# Minibinder variants against MPN domain-containing protein

Target, MPN domain-containing protein: MTYACSAATIGRLSEDIFAHARACHPQECCGLVILTPDDCQYRPCINTSPEPHRHFLITPEDYLSASAAGTIIALVHSHPDGPPELSPADKAAMRHSACSWWLVCGDSIYRFGDENELT

Starting minibinder: QSALEIVDELIGEVGPLLKRRLLELKRAIEEGNEPDFDYAVIAILTADPEMEGSFDRILQALRQ

Here is the predicted structure of the unmutated complex.
């Protein structure tokens, strides 16, 4: 893991992430986890996809604001009605991002790409 | 073939939404703006994963 977050920190982030996913349901939520000097925080983003029930698109404004505030360590989105799997598009994008991708599905958060620090 | 030449070829092959993102990518490369580059890559590949091969060509060209 390139960035170590404690179990307690992951728990607090999870509460924020689930609240956001519930608020966006039945549309996909999206957002960013950033590391600042003081803590890890979840920044909810606006999903501007033209098909928000099945896709997400973070605005350039939300992405750049998060990047300016800290190091982006995870990109988060939800599947309100889909499987706990990243799509081929998400996998392609994750391979070229410097962060983990976290997927909210049901009552769980599935984390992908923790080994990216090696490549 | 240079990274900017590859981007210009792709701009000629895609629809208006991807064209907009590729223009942003081009500008990010020209200016050396890393956050704009990172955003554009994510936005392009989540919209069209078939672009990954073309993007790998762009990265290879940038390393030269």
């Amino acid at each position: 893991m390139t960035y170590a977050c404690s179990a307690a920190t992951i728990g607090r982030l999870s509460e924020d992430i689930f609240a956001h996913a519930r608020a966006c349901h039945p549309q996909e939520c999206c957002g960013l986890v950033i590391l600042t000097p003081d803590d890890c925080q979840y920044r909810p983003c606006i999903n501007t996809s033209p098909e928000p029930h099945r896709h997400f698109l973070i605005t350039p404004e939300d992405y750049l604001s998060a990047s300016a505030a800290g190091t982006i360590i995870a990109l988060v989105h939800s599947h309100p009605d889909g499987p706990p799997e990243l799509s081929p598009a998400d996998k392609a994008a994750m391979r070229h991002s410097a962060c983990s991708w976290w997927l909210v599905c049901g009552d769980s958060i599935y984390r992908f790409g923790d080994e990216n620090e090696l490549t | 073939q240079s990274a900017l030449e590859i981007v210009d070829e792709l701009i000629g092959e895609v629809g208006p939404l991807l064209k907009r993102r590729l223009l942003e990518l081009k500008r990010a490369i020209e200016e050396g703006n890393e956050p704009d580059f990172d955003y554009a890559v994510i936005a392009i590949l989540t919209a069209d994963p078939e672009m990954e091969g073309s993007f790998d060509r762009i990265l290879q060209a940038l390393r030269q």

All structures and binding effects described here are computed, not measured.

## V41→H and E52→N

Binder V41 and E52 both touch target H96, and E52 also meets A92 and forms a salt bridge with R95. What do V41→H and E52→N do?

The mutant is predicted to bind much more weakly and has no reliable pose. Losing the salt bridge may contribute, though neither change is tested alone.

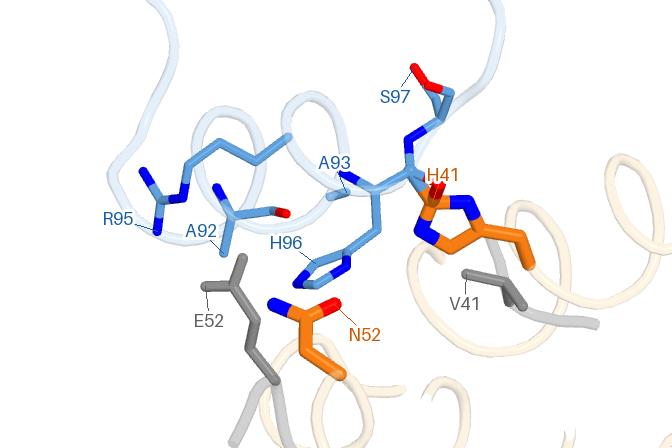
V41→H and E52→N near target R95 and H96, with old side chains gray, new ones orange and target residues blue. Only one of the repeated predictions is pictured each time, with dashes for its possible hydrogen bonds; the text counts only contacts that most of the models share.

## Y39→E

Binder Y39 hydrogen-bonds to the target's I58 backbone and rests against T59, P60 and Y63. How does glutamate compare?

It is predicted to bind far more weakly, with no dependable placement. A charged side chain probably cannot replace the ring on this largely nonpolar patch.

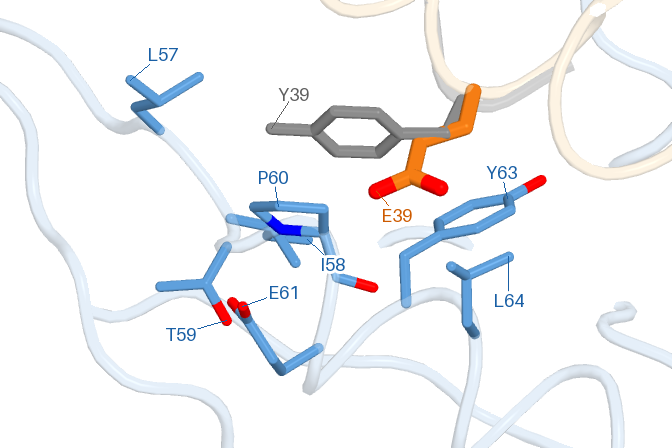
Y39→E overlaid on the parent pose, near target I58, P60 and Y63.

## D38→I, A43→V and T46→D

Binder D38 touches target Y63, A43 grazes L57, and T46 meets W101. What follows from D38→I, A43→V and T46→D?

Predicted binding is much weaker. With the pose uncertain, contacts cannot single out a cause.

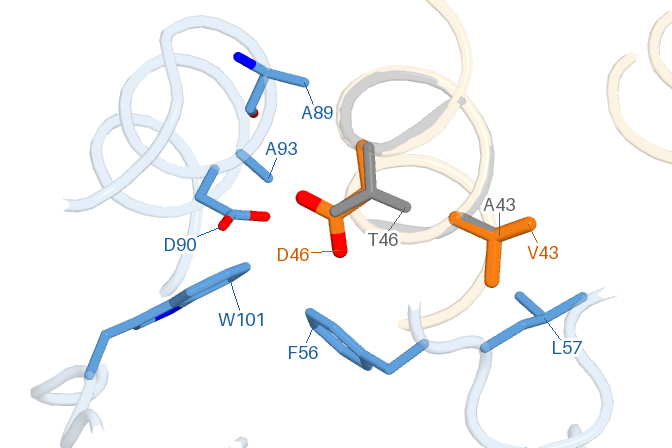
A43→V and T46→D overlaid on the parent pose, near target L57, D90 and W101.

## Y39→S, T46→I and E52→Q

Binder Y39 lies against target P60 and Y63, T46 against W101, and E52 against R95 and H96. How do serine, isoleucine and glutamine fare in their places?

This mutant is expected to bind far more weakly and finds no clear pose. Losing both ring and salt bridge is a plausible reason.

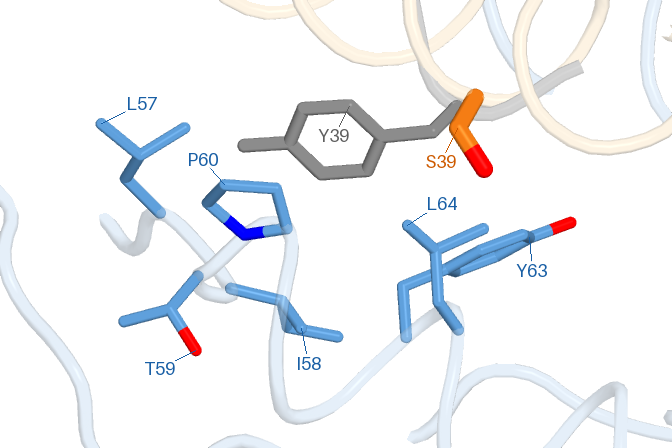
Y39→S overlaid on the parent pose, near target I58, P60 and Y63.

## T46→E

Binder T46 contacts target W101. What happens with glutamate here?

The mutant is predicted to bind more tightly and becomes the parent sequence. E46 reaches target F56, A89, D90 and A93 as well as W101. The longer side chain's packing seems to outweigh the nearby negative charge of D90.

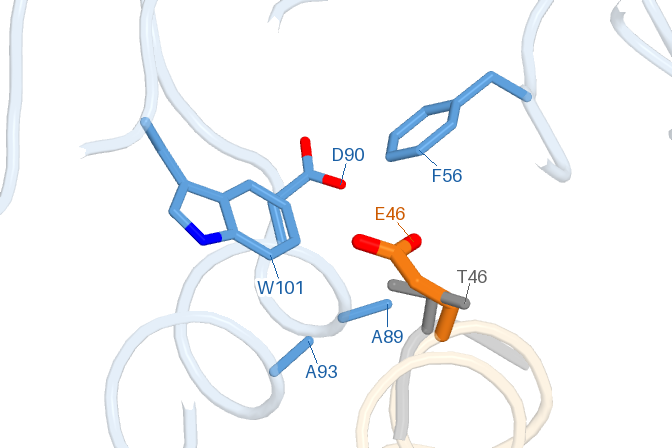
T46→E among target F56, D90, A93 and W101.

## R21→K, Y39→F and F55→R

Binder R21 brushes target L57, Y39 bonds to the I58 backbone, and F55 leans on H96. What do R21→K, Y39→F and F55→R bring?

They bring much weaker predicted binding and an unreliable pose. Phenylalanine lacks tyrosine's hydrogen-bonding hydroxyl, but the other changes may also matter.

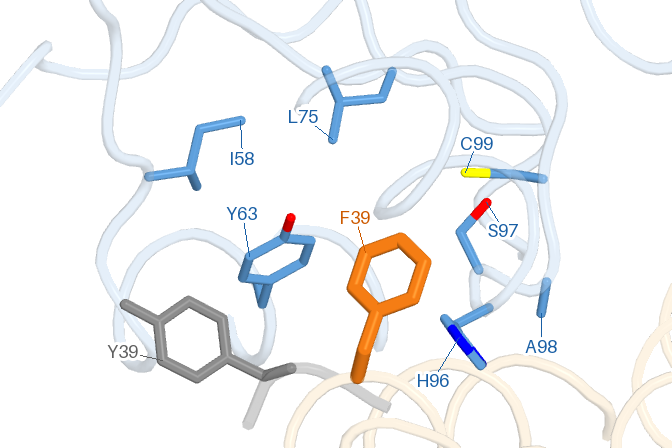
Y39→F with target I58, Y63 and H96.

## D38→R and E46→K

Binder D38 now only grazes target Y63, while E46 sits among F56, D90 and W101. What if both turn positive, through D38→R and E46→K?

Predicted binding tightens, and both changes enter the parent sequence. R38 bonds to the target's H96 backbone and touches Y63, S97 and A98. K46 forms a salt bridge with target D90 and bonds to the F56 backbone. Together these gains apparently outweigh some lost packing by binder I42 and F55.

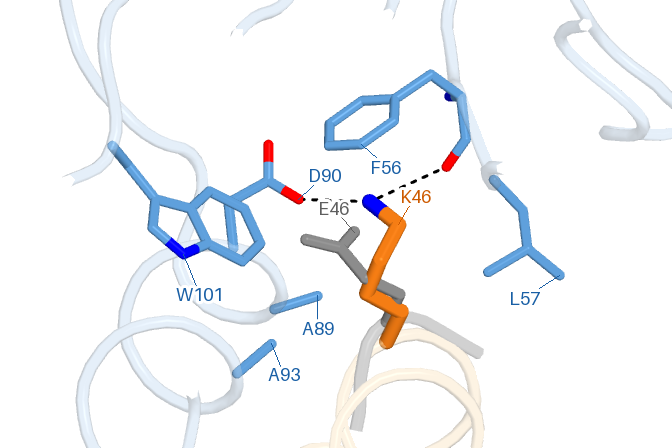
E46→K beside target F56, L57 and D90.

## Y39→V and F55→L

Binder Y39 contacts target I58, T59, P60 and Y63, while F55 hardly reaches H96. How do Y39→V and F55→L fare?

The mutant is predicted to bind much more weakly. V39 keeps only target P60 and Y63, and L55 has no lasting contact. The missing hydrogen bond to target I58 may be responsible, along with the loss of binder K46's backbone contact.

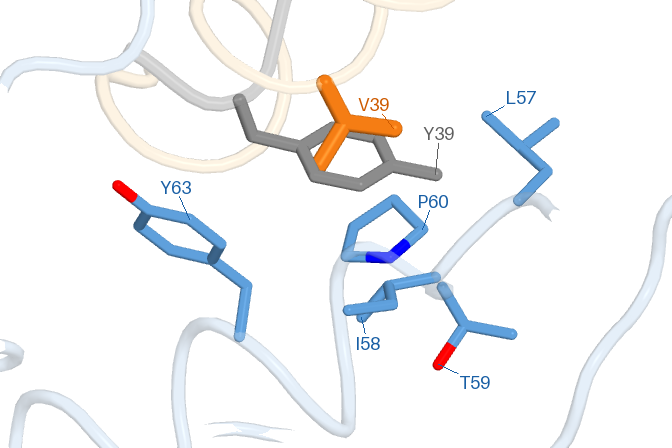
Y39→V near target I58, P60 and Y63.

## K46→E

Binder K46 pairs with target D90 and bonds to the F56 backbone. What does returning to glutamate do?

Modelled binding becomes far weaker, with no trustworthy pose, so K46 stays. Trading a salt bridge for repulsion probably hurts in this sequence, although E46 was tolerated alongside binder D38.

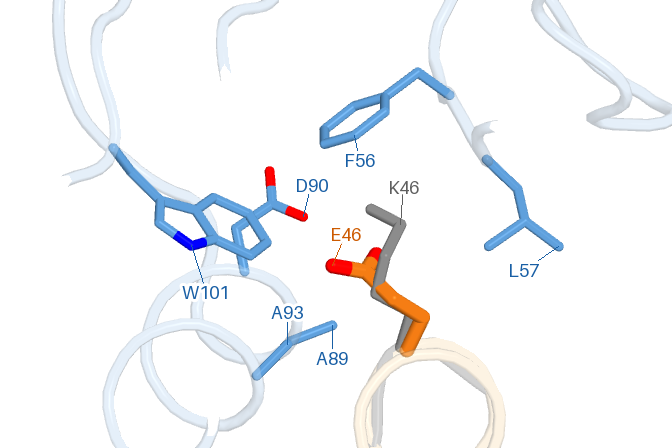
K46→E overlaid on the parent pose, near target F56 and D90.

## D36→L, K46→E and F55→I

Binder D36 skims target L64, K46 pairs with D90, and F55 skims H96. What happens when D36→L and F55→I accompany K46→E?

This combination is predicted to bind more tightly and becomes the parent sequence. L36 packs against target L64, E46 touches F56, D90, A93 and W101, and I55 remains marginal. Binder I42 also regains target W101. Since K46→E alone is harmful, one or both companions must compensate, plausibly through leucine's nonpolar contact.

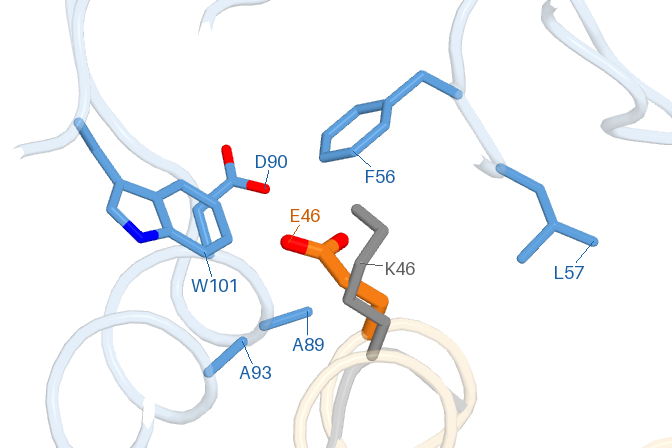
K46→E among target F56, D90, A93 and W101.

## P35→Y and I42→F

Binder P35 touches target S67, and I42 nestles among Y63, S97 and W101. How do the bulkier P35→Y and I42→F compare?

The mutant is expected to bind more weakly. Y35 keeps target S67, while F42 reaches F56, L57, I58, L75 and W101. Binder R38 and E46 lose some packing, suggesting that the added bulk displaces its neighbours.

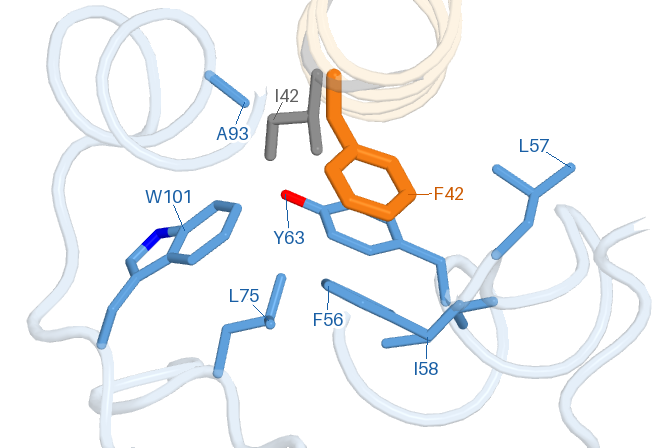
I42→F among target F56, I58, L75 and W101.

## Y39→M, I42→L and D56→H

Binder Y39 bonds to target I58, I42 meets Y63, S97 and W101, and D56 grazes H96. What comes of Y39→M, I42→L and D56→H?

Binding is predicted to weaken greatly. M39 touches target I58 and Y63 without the hydrogen bond, and L42 meets only A93 and S97. Either loss could loosen the interface.

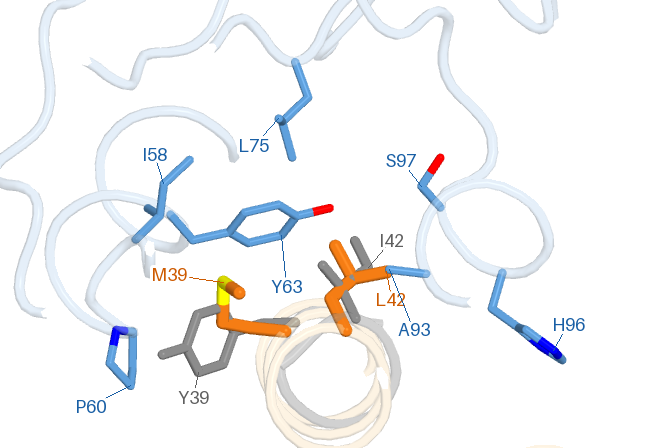
Y39→M and I42→L near target I58, Y63, A93 and S97.

## Y39→K

Binder Y39 covers target I58, T59, P60 and Y63. What does lysine do there?

It is predicted to bind far more weakly, without a settled pose. Both charges fare badly here, which points to the loss of tyrosine itself.

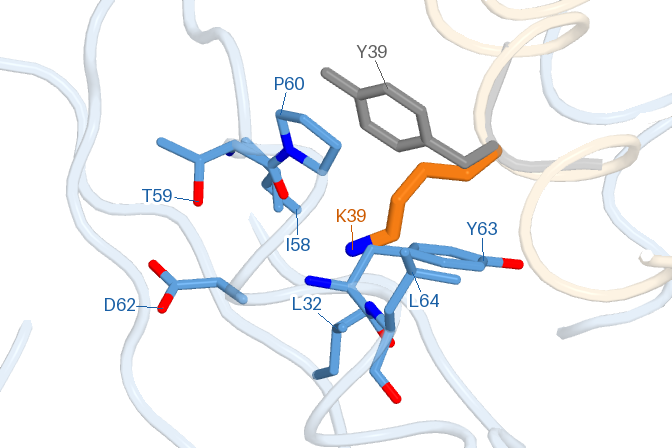
Y39→K overlaid on the parent pose, near target I58, P60 and Y63.

## R21→P and P35→R

Binder R21 lightly brushes target L57 and P60, and P35 rests on S67. What is the effect of R21→P and P35→R?

Predicted binding weakens. P21 makes no steady contact, R35 only skims target L64 and S67, and binder Y39 loses its hydrogen bond. Adding proline to one helix and removing it from another may shift how the binder sits.

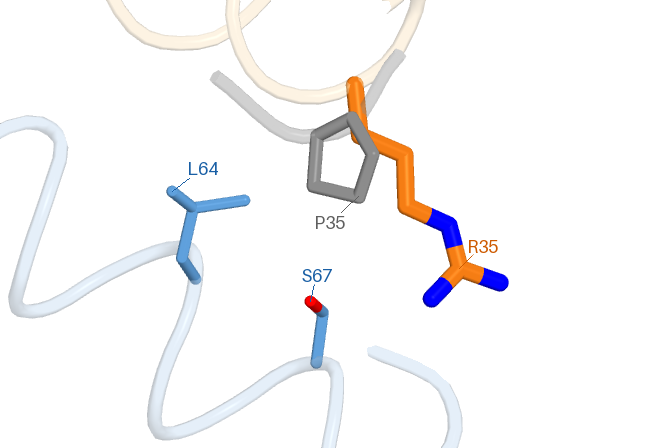
P35→R beside target L64 and S67.

## Y39→F, E52→K and L59→V

Binder Y39 bonds to target I58, E52 pairs with R95, and L59 grazes H96. How do Y39→F, E52→K and L59→V fare?

The mutant is computed to bind much more weakly, and its placement is uncertain. The missing hydroxyl and a positive charge facing target R95 are both plausible causes.

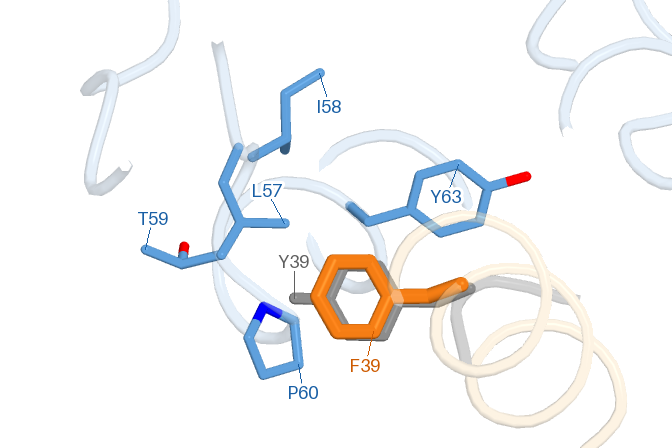
Y39→F near target I58, P60 and Y63.

## L18→K, R38→N and E46→P

Binder L18 has no lasting target contact, R38 bonds to target H96, and E46 touches F56, D90, A93 and W101. What follows from L18→K, R38→N and E46→P?

Much weaker binding is predicted. K18 gains no steady contact, N38 merely grazes target Y63, and P46 keeps only A93. Beyond these losses, proline may distort the helix, and lysine may disturb the binder's fold.

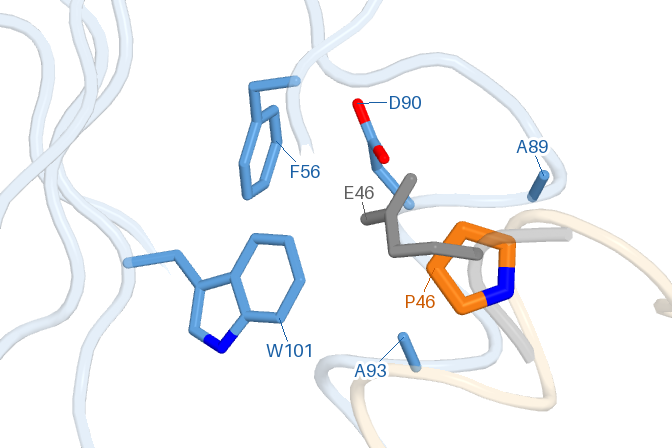
E46→P near target F56, A93 and W101.

## R38→F and E46→I

Binder R38 bonds to the target's H96 backbone and touches S97 and A98, while E46 lies near D90. What do the nonpolar R38→F and E46→I do?

This mutant is predicted to bind more weakly. Both positions keep their packing partners, but the hydrogen bond disappears, as does binder P49's contact with target P88. Removing the like-charge pairing apparently does not compensate.

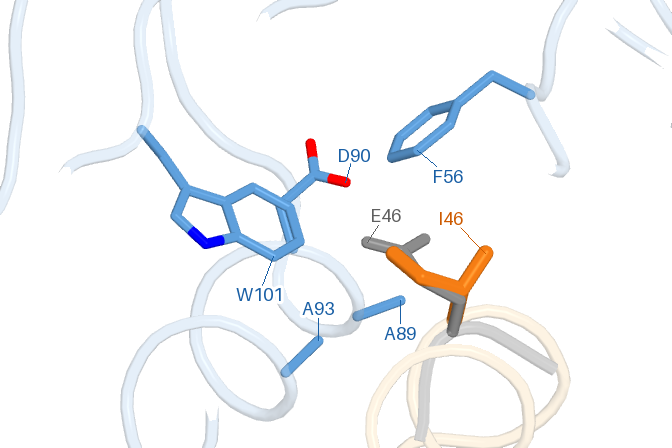
E46→I among target F56, D90, A93 and W101.

## What this target wants from a binder

The best design overall carries D36→L, D38→R, T46→E and F55→I, and is predicted to bind much more tightly than the start: QSALEIVDELIGEVGPLLKRRLLELKRAIEEGNEPLFRYAVIAILEADPEMEGSIDRILQALRQ

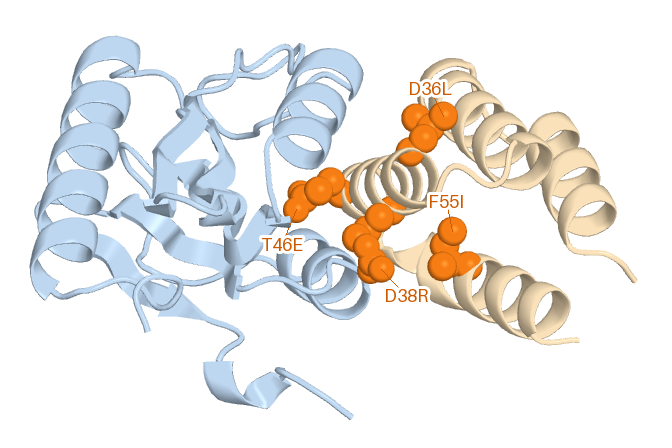
The final complex, with the target pale blue, the binder pale orange and changed side chains as orange spheres.

The predictions most consistently favor tyrosine at binder position 39, with its ring against target P60 and Y63 and a hydrogen bond to the I58 backbone. They also favor keeping binder I42 against target Y63 and W101, and binder E52 paired with target R95, though neither is changed alone. Binder P35, V41, L45 and P49 add nonpolar packing.

Position 46 appears to want a long side chain, with the charge depending on the surrounding sequence. Lysine pairs with target D90, while glutamate fares best alongside binder L36, R38 and I55. In that design, leucine covers target L64 and arginine reaches the H96 backbone.

The predictions argue against replacing binder Y39. Less firmly, because the changes come in groups, they disfavor an aromatic ring at 42, losing the acid at 52 and adding prolines within helices.